Q: How does a nanobody grip a site that mixes small nonpolar side chains, charged groups and exposed backbone, spread over helix, loop and strand? The target is a stress-response A/B barrel domain-containing protein from Tetrasphaera japonica.

Target: MPDPGGHEPKPTRSLTHSTADGRKDTIMAIQQVTLSWLKEPDNEDHIRRLTEAAEKLKEIPGVCEVSIHPCARLGRPSQDETFHSALVVRFESAEAARAYGPHPLHVRAAELSQELTTQVRSYSYEL

Starting nanobody: QVQLQESGGGLVQAGGSLRLSCAASGTISNIIFEGWYRQAPGKEREFVAAIDRRDDPYYADSVKGRFTISRDNAKNTVYLQMNSLKPEDTAVYYCAVFLYDINPSFQKVYWGQGTQVTVSS

Predicted structure:
């Protein structure tokens, strides 16, 4: 299902102070890591399409950096090395991270992920 | 599996109002957000409004102050109140639900079939 072009949600943000409810959502930068298990890990077209969709995420307001990387298979038994790629997105604030969800570019990337992956796991943390 | 049923579309004069409904059925326990998107002929689908599980709303700039999204959790229904409608609001409006599963973790987007909104001048 195609997404319309990128109308952005209205974020509320301030990089220098806490929100009115006492949370530091607008001051704290957020990093999100999404690990993906691909249906066809060696399919170069699938990897290319996911990479192209990931690169467009930088156009979303409040997204500061985006990168996508393969799993580093270091042979460490304490690490889960079963995933195939990691998408890393840095947001300027928690508010930006929340507004990212419904943004059409993110929904488009999620639809592509739904088509090409068997599993994803996402983690967000403060920077 | 989630099924989405939109209703409330139709023909209205500029300046008028419509209220769209999106009723969800099926397994809907892990919502990330629910929202409305629209697509006019020859254009890409665009974001209109969404509501997340904290009940925080998000709007496209083109609809702020005119449209209001709300949710009735008892009915598993999301509403889009559209006021001060303009001819440029003419489009097919789609409801979407973005869910996640656990074991294995997976994200899914479900779409309704769409409801036509036509705003005449």

A: It has to combine close packing with hydrogen bonds. At the start, binder F33, Y37, F47 and A50 surround target P102, while binder R54 and Y58 meet target R98. CDR3 runs along a target helix and on to the strand carrying V120. Numbering is sequential along each chain, with no antibody scheme. All structures and binding outcomes here are computed rather than measured.

Q: Call the best design so far the template. How does S105→R alter its interaction with the target?

A: The predicted interaction is essentially unaltered, so the template stays. This CDR3 residue makes a backbone hydrogen bond with target V120 either way. Arginine also lies against target R121, where like charges may cancel the benefit of extra contact.

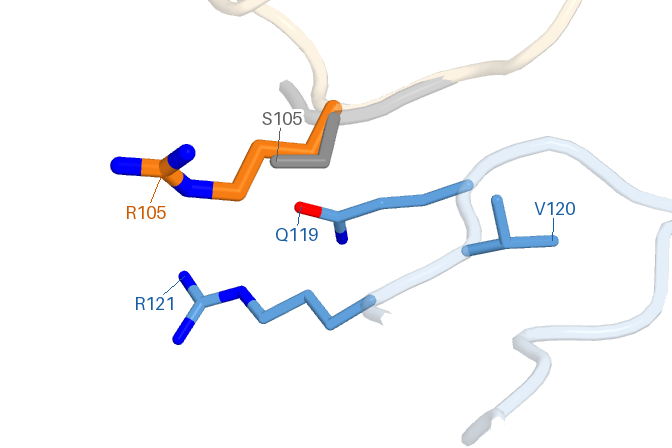
S105→R beside target Q119, V120 and R121, with the old side chain gray, the new one orange and target residues blue. These views use one predicted model apiece and draw its polar contacts as dashes; the text counts only contacts that most of the models share.

Q: Would Q107→P likely compromise the binder's hold?

A: Unlikely; the hold is predicted to tighten, and this mutant becomes the template. Proline keeps glutamine's contact with target V120 and adds target S113. The pose shifts: binder Y100 reaches V120, while binder F106 and W111 lose some packing. Proline restricts the backbone, so it may steady a useful CDR3 shape.

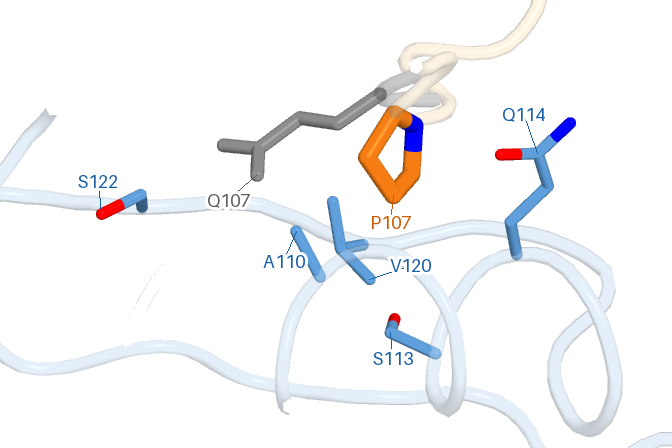
Q107→P with target S113, Q114 and V120.

Q: Does R54→E + N103→E + S105→G raise, lower or preserve binding?

A: It lowers predicted binding sharply. In CDR2, E54 loses arginine's contact with target R98, despite the now opposite charges. In CDR3, position 103 still finds no steady partner, and G105 keeps the backbone pairing with target V120 but drops a further hydrogen bond that serine makes in this template. Glycine may loosen the loop, though no swap is isolated.

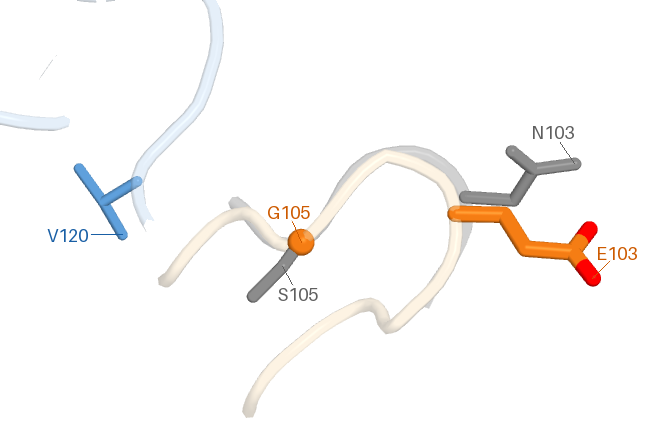
S105→G and N103→E with target V120.

Q: How does F33→V alter the interaction?

A: The modelled interaction is greatly diminished. In CDR1, F33 covers target G101 and P102, whereas valine reaches only P102. Binder Y58 gains contact with that proline, but binder R54 leaves target R98. A broad ring probably covers the shallow glycine-proline surface better than a short, branched side chain.

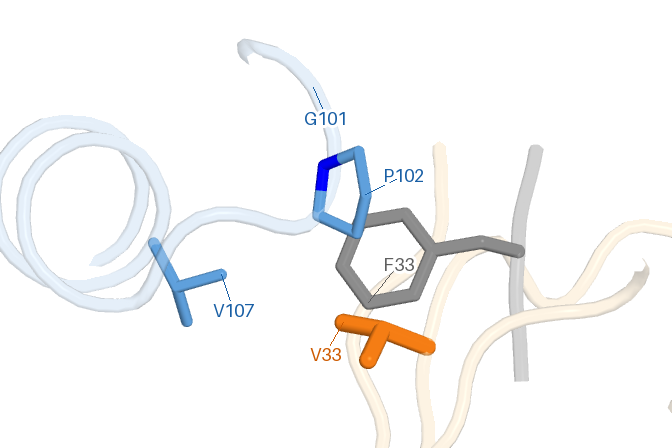
F33→V with target G101, P102 and V107.

Q: Would F106→T + P107→F + K108→S compromise the hold?

A: Unlikely; the predicted hold stays about the same, and the template stands. Binder T106 and S108 only graze the stretch from target Q114 onward, where their predecessors rest firmly, and F107 keeps target V120 but loses S113. A new hydrogen bond from binder Y100 to the V120 backbone may help compensate.

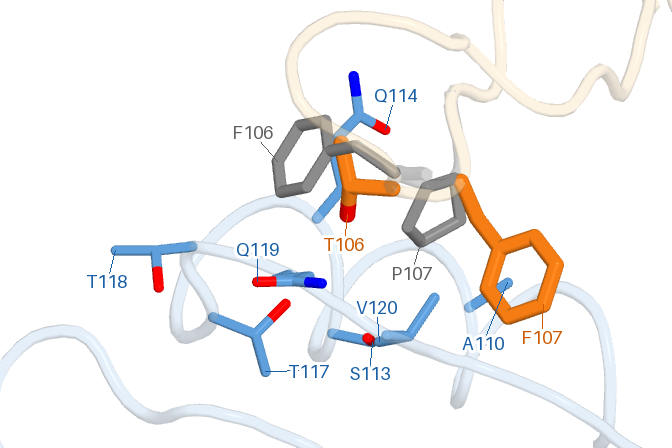
F106→T and P107→F with target S113, Q114, T117 and V120.

Q: Does P104→E + F106→K raise, lower or preserve binding?

A: It raises predicted binding, and both swaps enter the template. F106 only rests against target Q114, T117 and T118. Lysine hydrogen-bonds to the backbones of Q114 and T117 and lies along target Q114, Q119 and V120. Carbonyls at a helix end plausibly suit its amino group, even with target K39 nearby. Binder E104 retains little of proline's contact with Q119, and its separate effect is unknown.

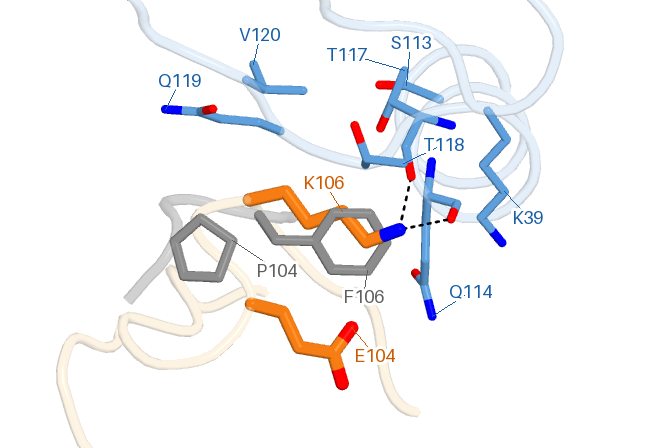
F106→K and P104→E with target K39, Q114, T117 and Q119.

Q: What does F33→T + P107→S + K108→H do to the interaction?

A: It is predicted to be much diminished. T33 gives up target G101, while S107 and H108 only brush target V120 and Q114, their predecessors' partners. Binder K106 also loses its packing on the strand. The shortening at 33 echoes the valine mutant, but CDR3 may share the blame.

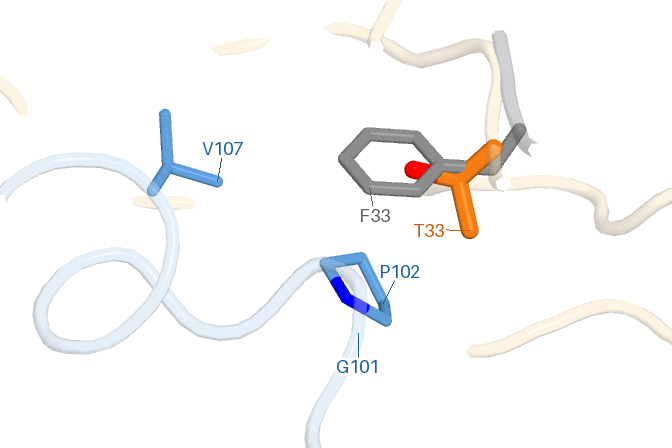
F33→T with target G101, P102 and V107.

Q: Is R54→Y + F98→L likely to compromise the hold?

A: No; the modelled hold is about level, and neither swap is kept. Y54 removes a like-charge pairing with target R98 but also most of the contact. In CDR3, L98 only skims target H106 and A110, where phenylalanine sits snugly, while binder F33 gains target V107. These changes may balance out.

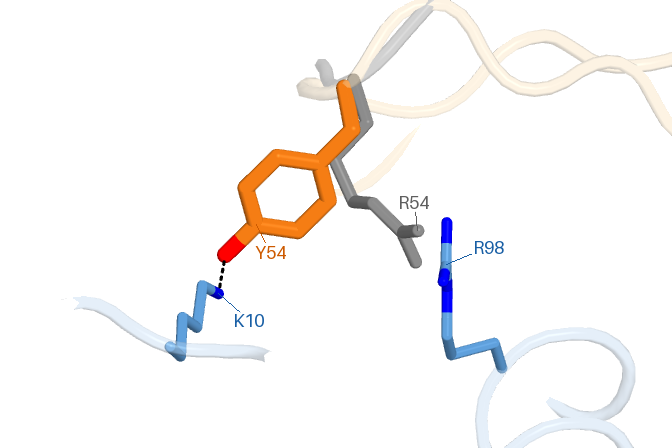
R54→Y with target K10 and R98.

Q: Does F98→L + S105→K + K108→L raise, lower or preserve binding?

A: It raises computed binding, making this mutant the template. L98 again sits lightly on the helix. K105 keeps serine's contacts with target Q119 and V120, and L108 keeps lysine's with target Q114. Binder F33 gains target V107, and binder V109 trades V107 for target A110. Better seating on the helix is possible, but no single swap can take the credit.

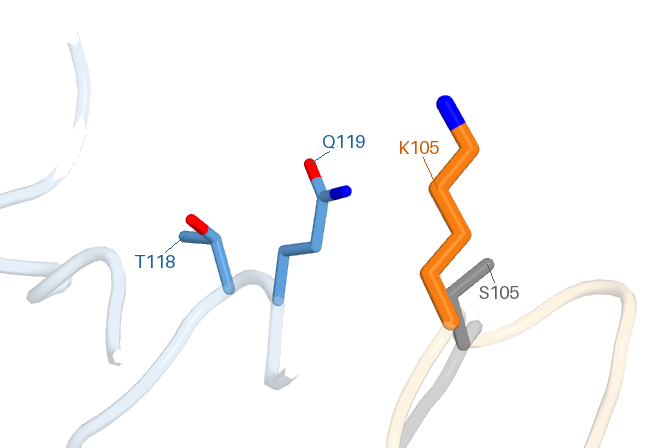
S105→K with target T118 and Q119.

Q: How does D56→N change the interaction?

A: It leaves the predicted interaction practically unaltered, so D56 stays. This CDR2 aspartate only grazes target T19 and A20, and asparagine has no lasting contact. The charge seems to matter little in this pose.

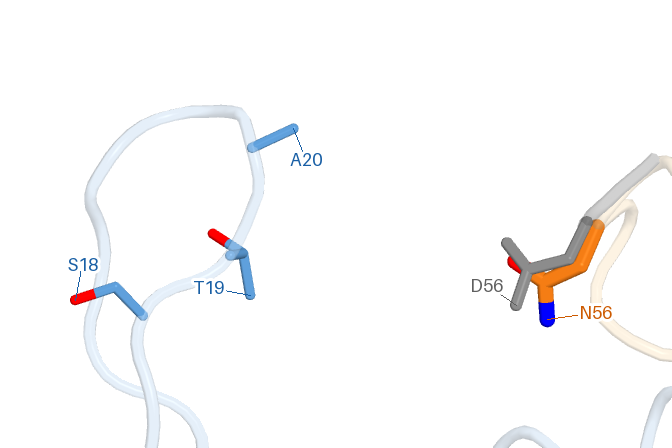
D56→N with target S18, T19 and A20.

Q: Would F33→V compromise the hold of the current template?

A: Yes, the hold is expected to weaken, though less severely than before. Valine now touches both target G101 and P102, and binder Y58 again picks up P102. But phenylalanine also spans to target V107, and that lost reach probably contributes.

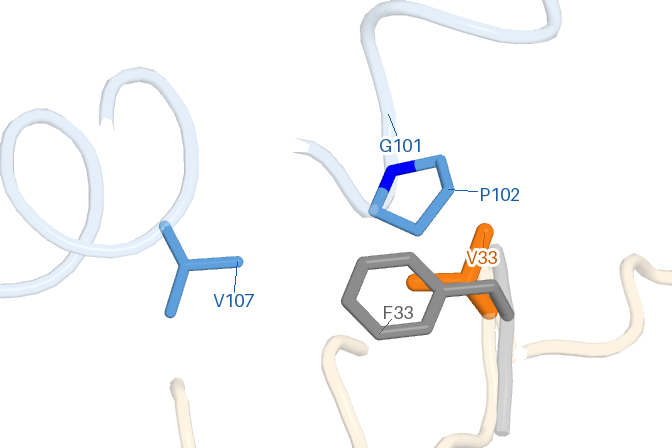
F33→V beside target G101, P102 and V107.

Q: Does P57→L + K105→P + K106→L raise, lower or preserve binding?

A: It lowers predicted binding greatly. The pose shifts, and L106 lies against target T117, T118 and Q119 but cannot supply lysine's hydrogen bonds, a plausible cost. P105 retains the modelled strand contacts, and binder position 57 has no steady contact either way. Moving prolines in or out could also reshape either loop.

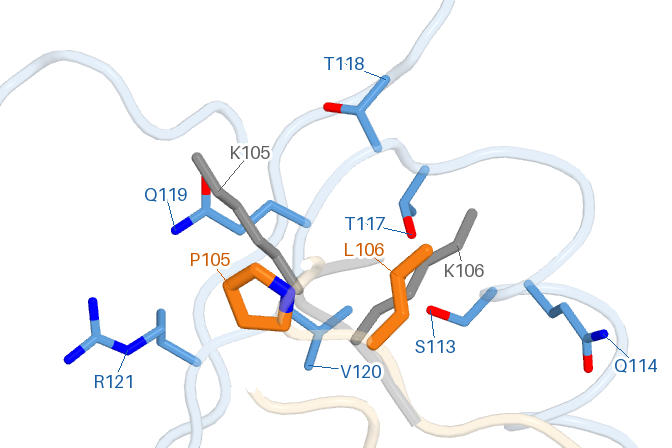
K106→L and K105→P with target Q114, T117, Q119 and V120.

Q: How does Y58→F + Y100→I + L108→E alter the interaction?

A: The predicted interaction is severely diminished. In the template, Y58 rests on target R98 and A99, Y100 skims target V120, and L108 meets target Q114. The mutant cannot be placed reliably on the target, so its contacts offer no explanation.

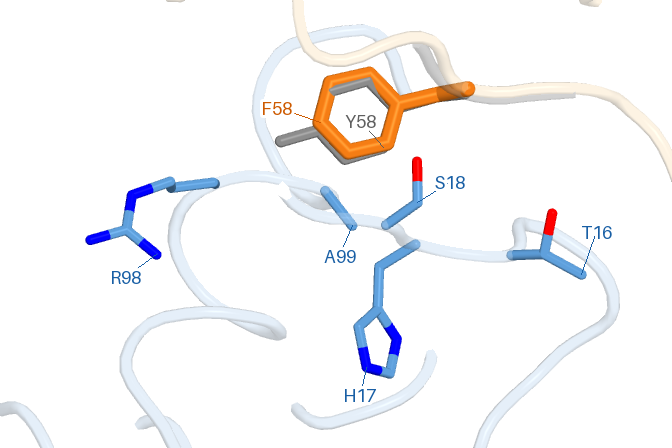
Y58→F, overlaid on the template's pose, with target H17, R98 and A99.

Q: Would Y59→F compromise the hold?

A: Unlikely; the computed hold hardly moves, and the template is retained. Neither ring at this CDR2 position steadily touches the target, so the hydroxyl appears dispensable.

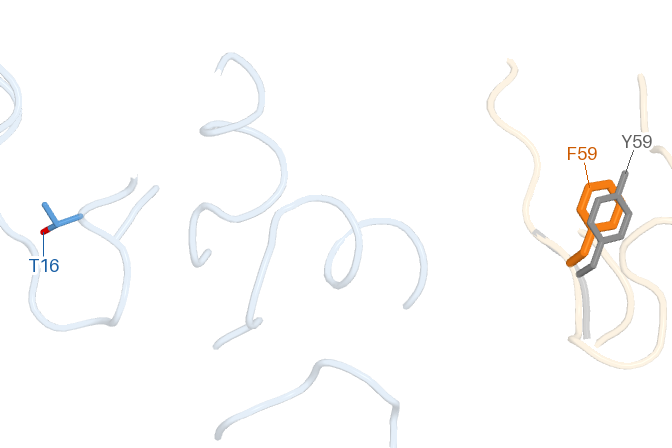
Y59→F with target T16.

Q: Is binding raised, lowered or preserved by Y58→F + E104→G + P107→G?

A: Lowered, by prediction. F58 keeps tyrosine's contacts with target R98 and A99, and binder position 104 remains peripheral. However, G107 and binder K106 both lose packing against target V120. Added glycines may make CDR3 too flexible, and new salt bridges from binder D52 and D56 to target R98 do not rescue the mutant.

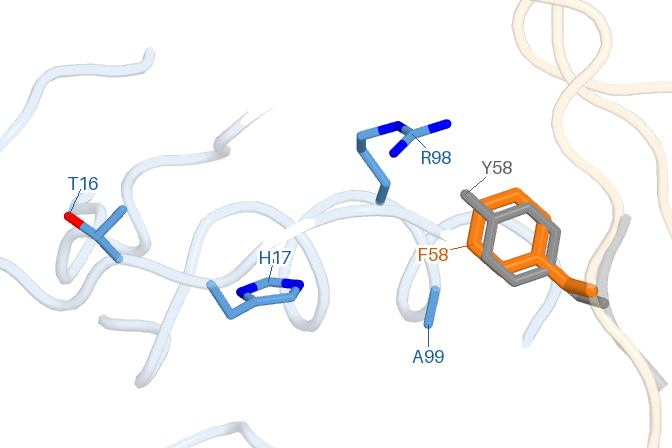
Y58→F with target T16, H17, R98 and A99.

Q: What does D52→Y + K105→Y do to the interaction?

A: The modelled interaction is strongly diminished. Where D52 in CDR2 only brushes target R98, tyrosine bonds to its backbone and lies against it and target P102. Y105 keeps the strand contacts and adds target R121. The pose shifts and binder F33 loses target V107, so the added bulk may unseat the binder, but the contacts alone do not explain so large a drop.

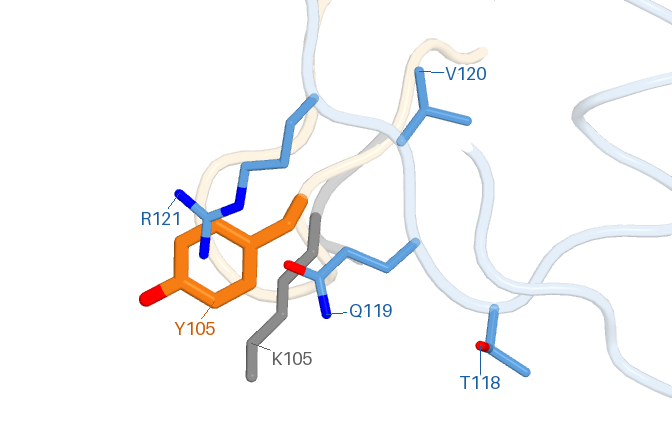
K105→Y with target Q119, V120 and R121.

Q: Would Y59→F + L98→I compromise the hold?

A: Probably not; the predicted hold is much the same, so the template stays. F59 still has no steady partner. I98 exchanges leucine's light touch on target H106 and A110 for packing on target V107, which binder F33 then loses, apparently an even trade.

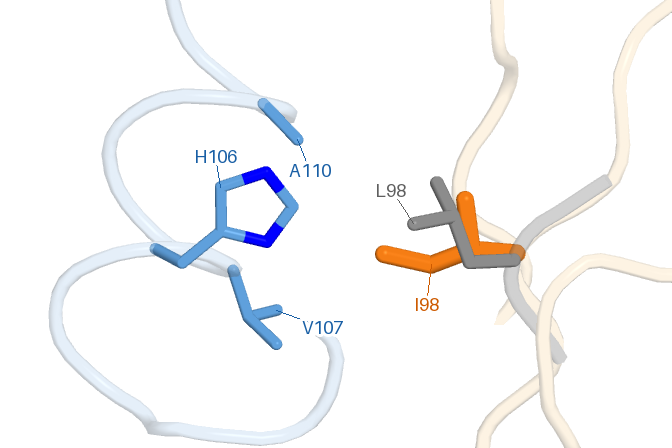
L98→I with target H106, V107 and A110.

Q: Which design comes out best overall?

A: The one carrying F98→L + P104→E + S105→K + F106→K + Q107→P + K108→L, all in CDR3. It is predicted to bind far better than the start, and its interface is modelled with confidence.

Its sequence: QVQLQESGGGLVQAGGSLRLSCAASGTISNIIFEGWYRQAPGKEREFVAAIDRRDDPYYADSVKGRFTISRDNAKNTVYLQMNSLKPEDTAVYYCAVLLYDINEKKPLVYWGQGTQVTVSS

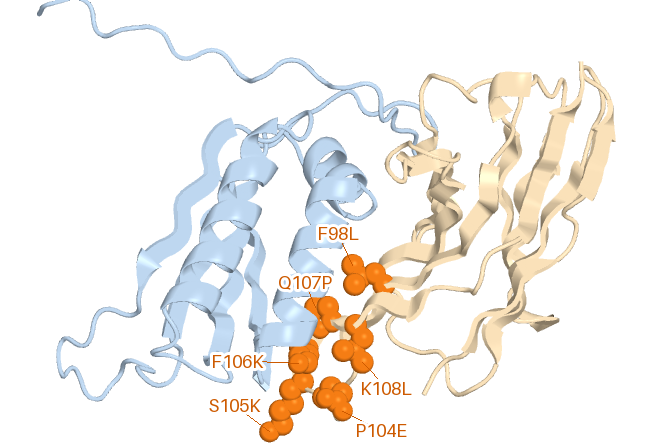
The whole final complex, with the target pale blue, the binder pale orange and side chains that differ from the start as orange spheres.

Q: What does this target want from a binder?

A: The predictions favor an aromatic cradle around target P102. Binder F33 has the clearest support, since valine alone is a setback in both templates tried. Binder Y37, F47 and A50 complete that cradle, and binder V109 and W111 hold the helix, though none of these is varied.

In CDR3, they favor backbone pairing between position 105 and target V120, which survives varied side chains, and proline at 107 against that same valine. Lysine at 106, bonding to the target's Q114 and T117 backbones, and leucine at 108 against Q114 belong to favored combinations, but neither is tested alone.

They argue against shortening binder F33 and, more tentatively because those swaps come in groups, against glycines in CDR3, leucine in place of K106, or tyrosines at 52 and 105 together. Extra contacts or complementary charges near target R98 do not guarantee better predicted binding.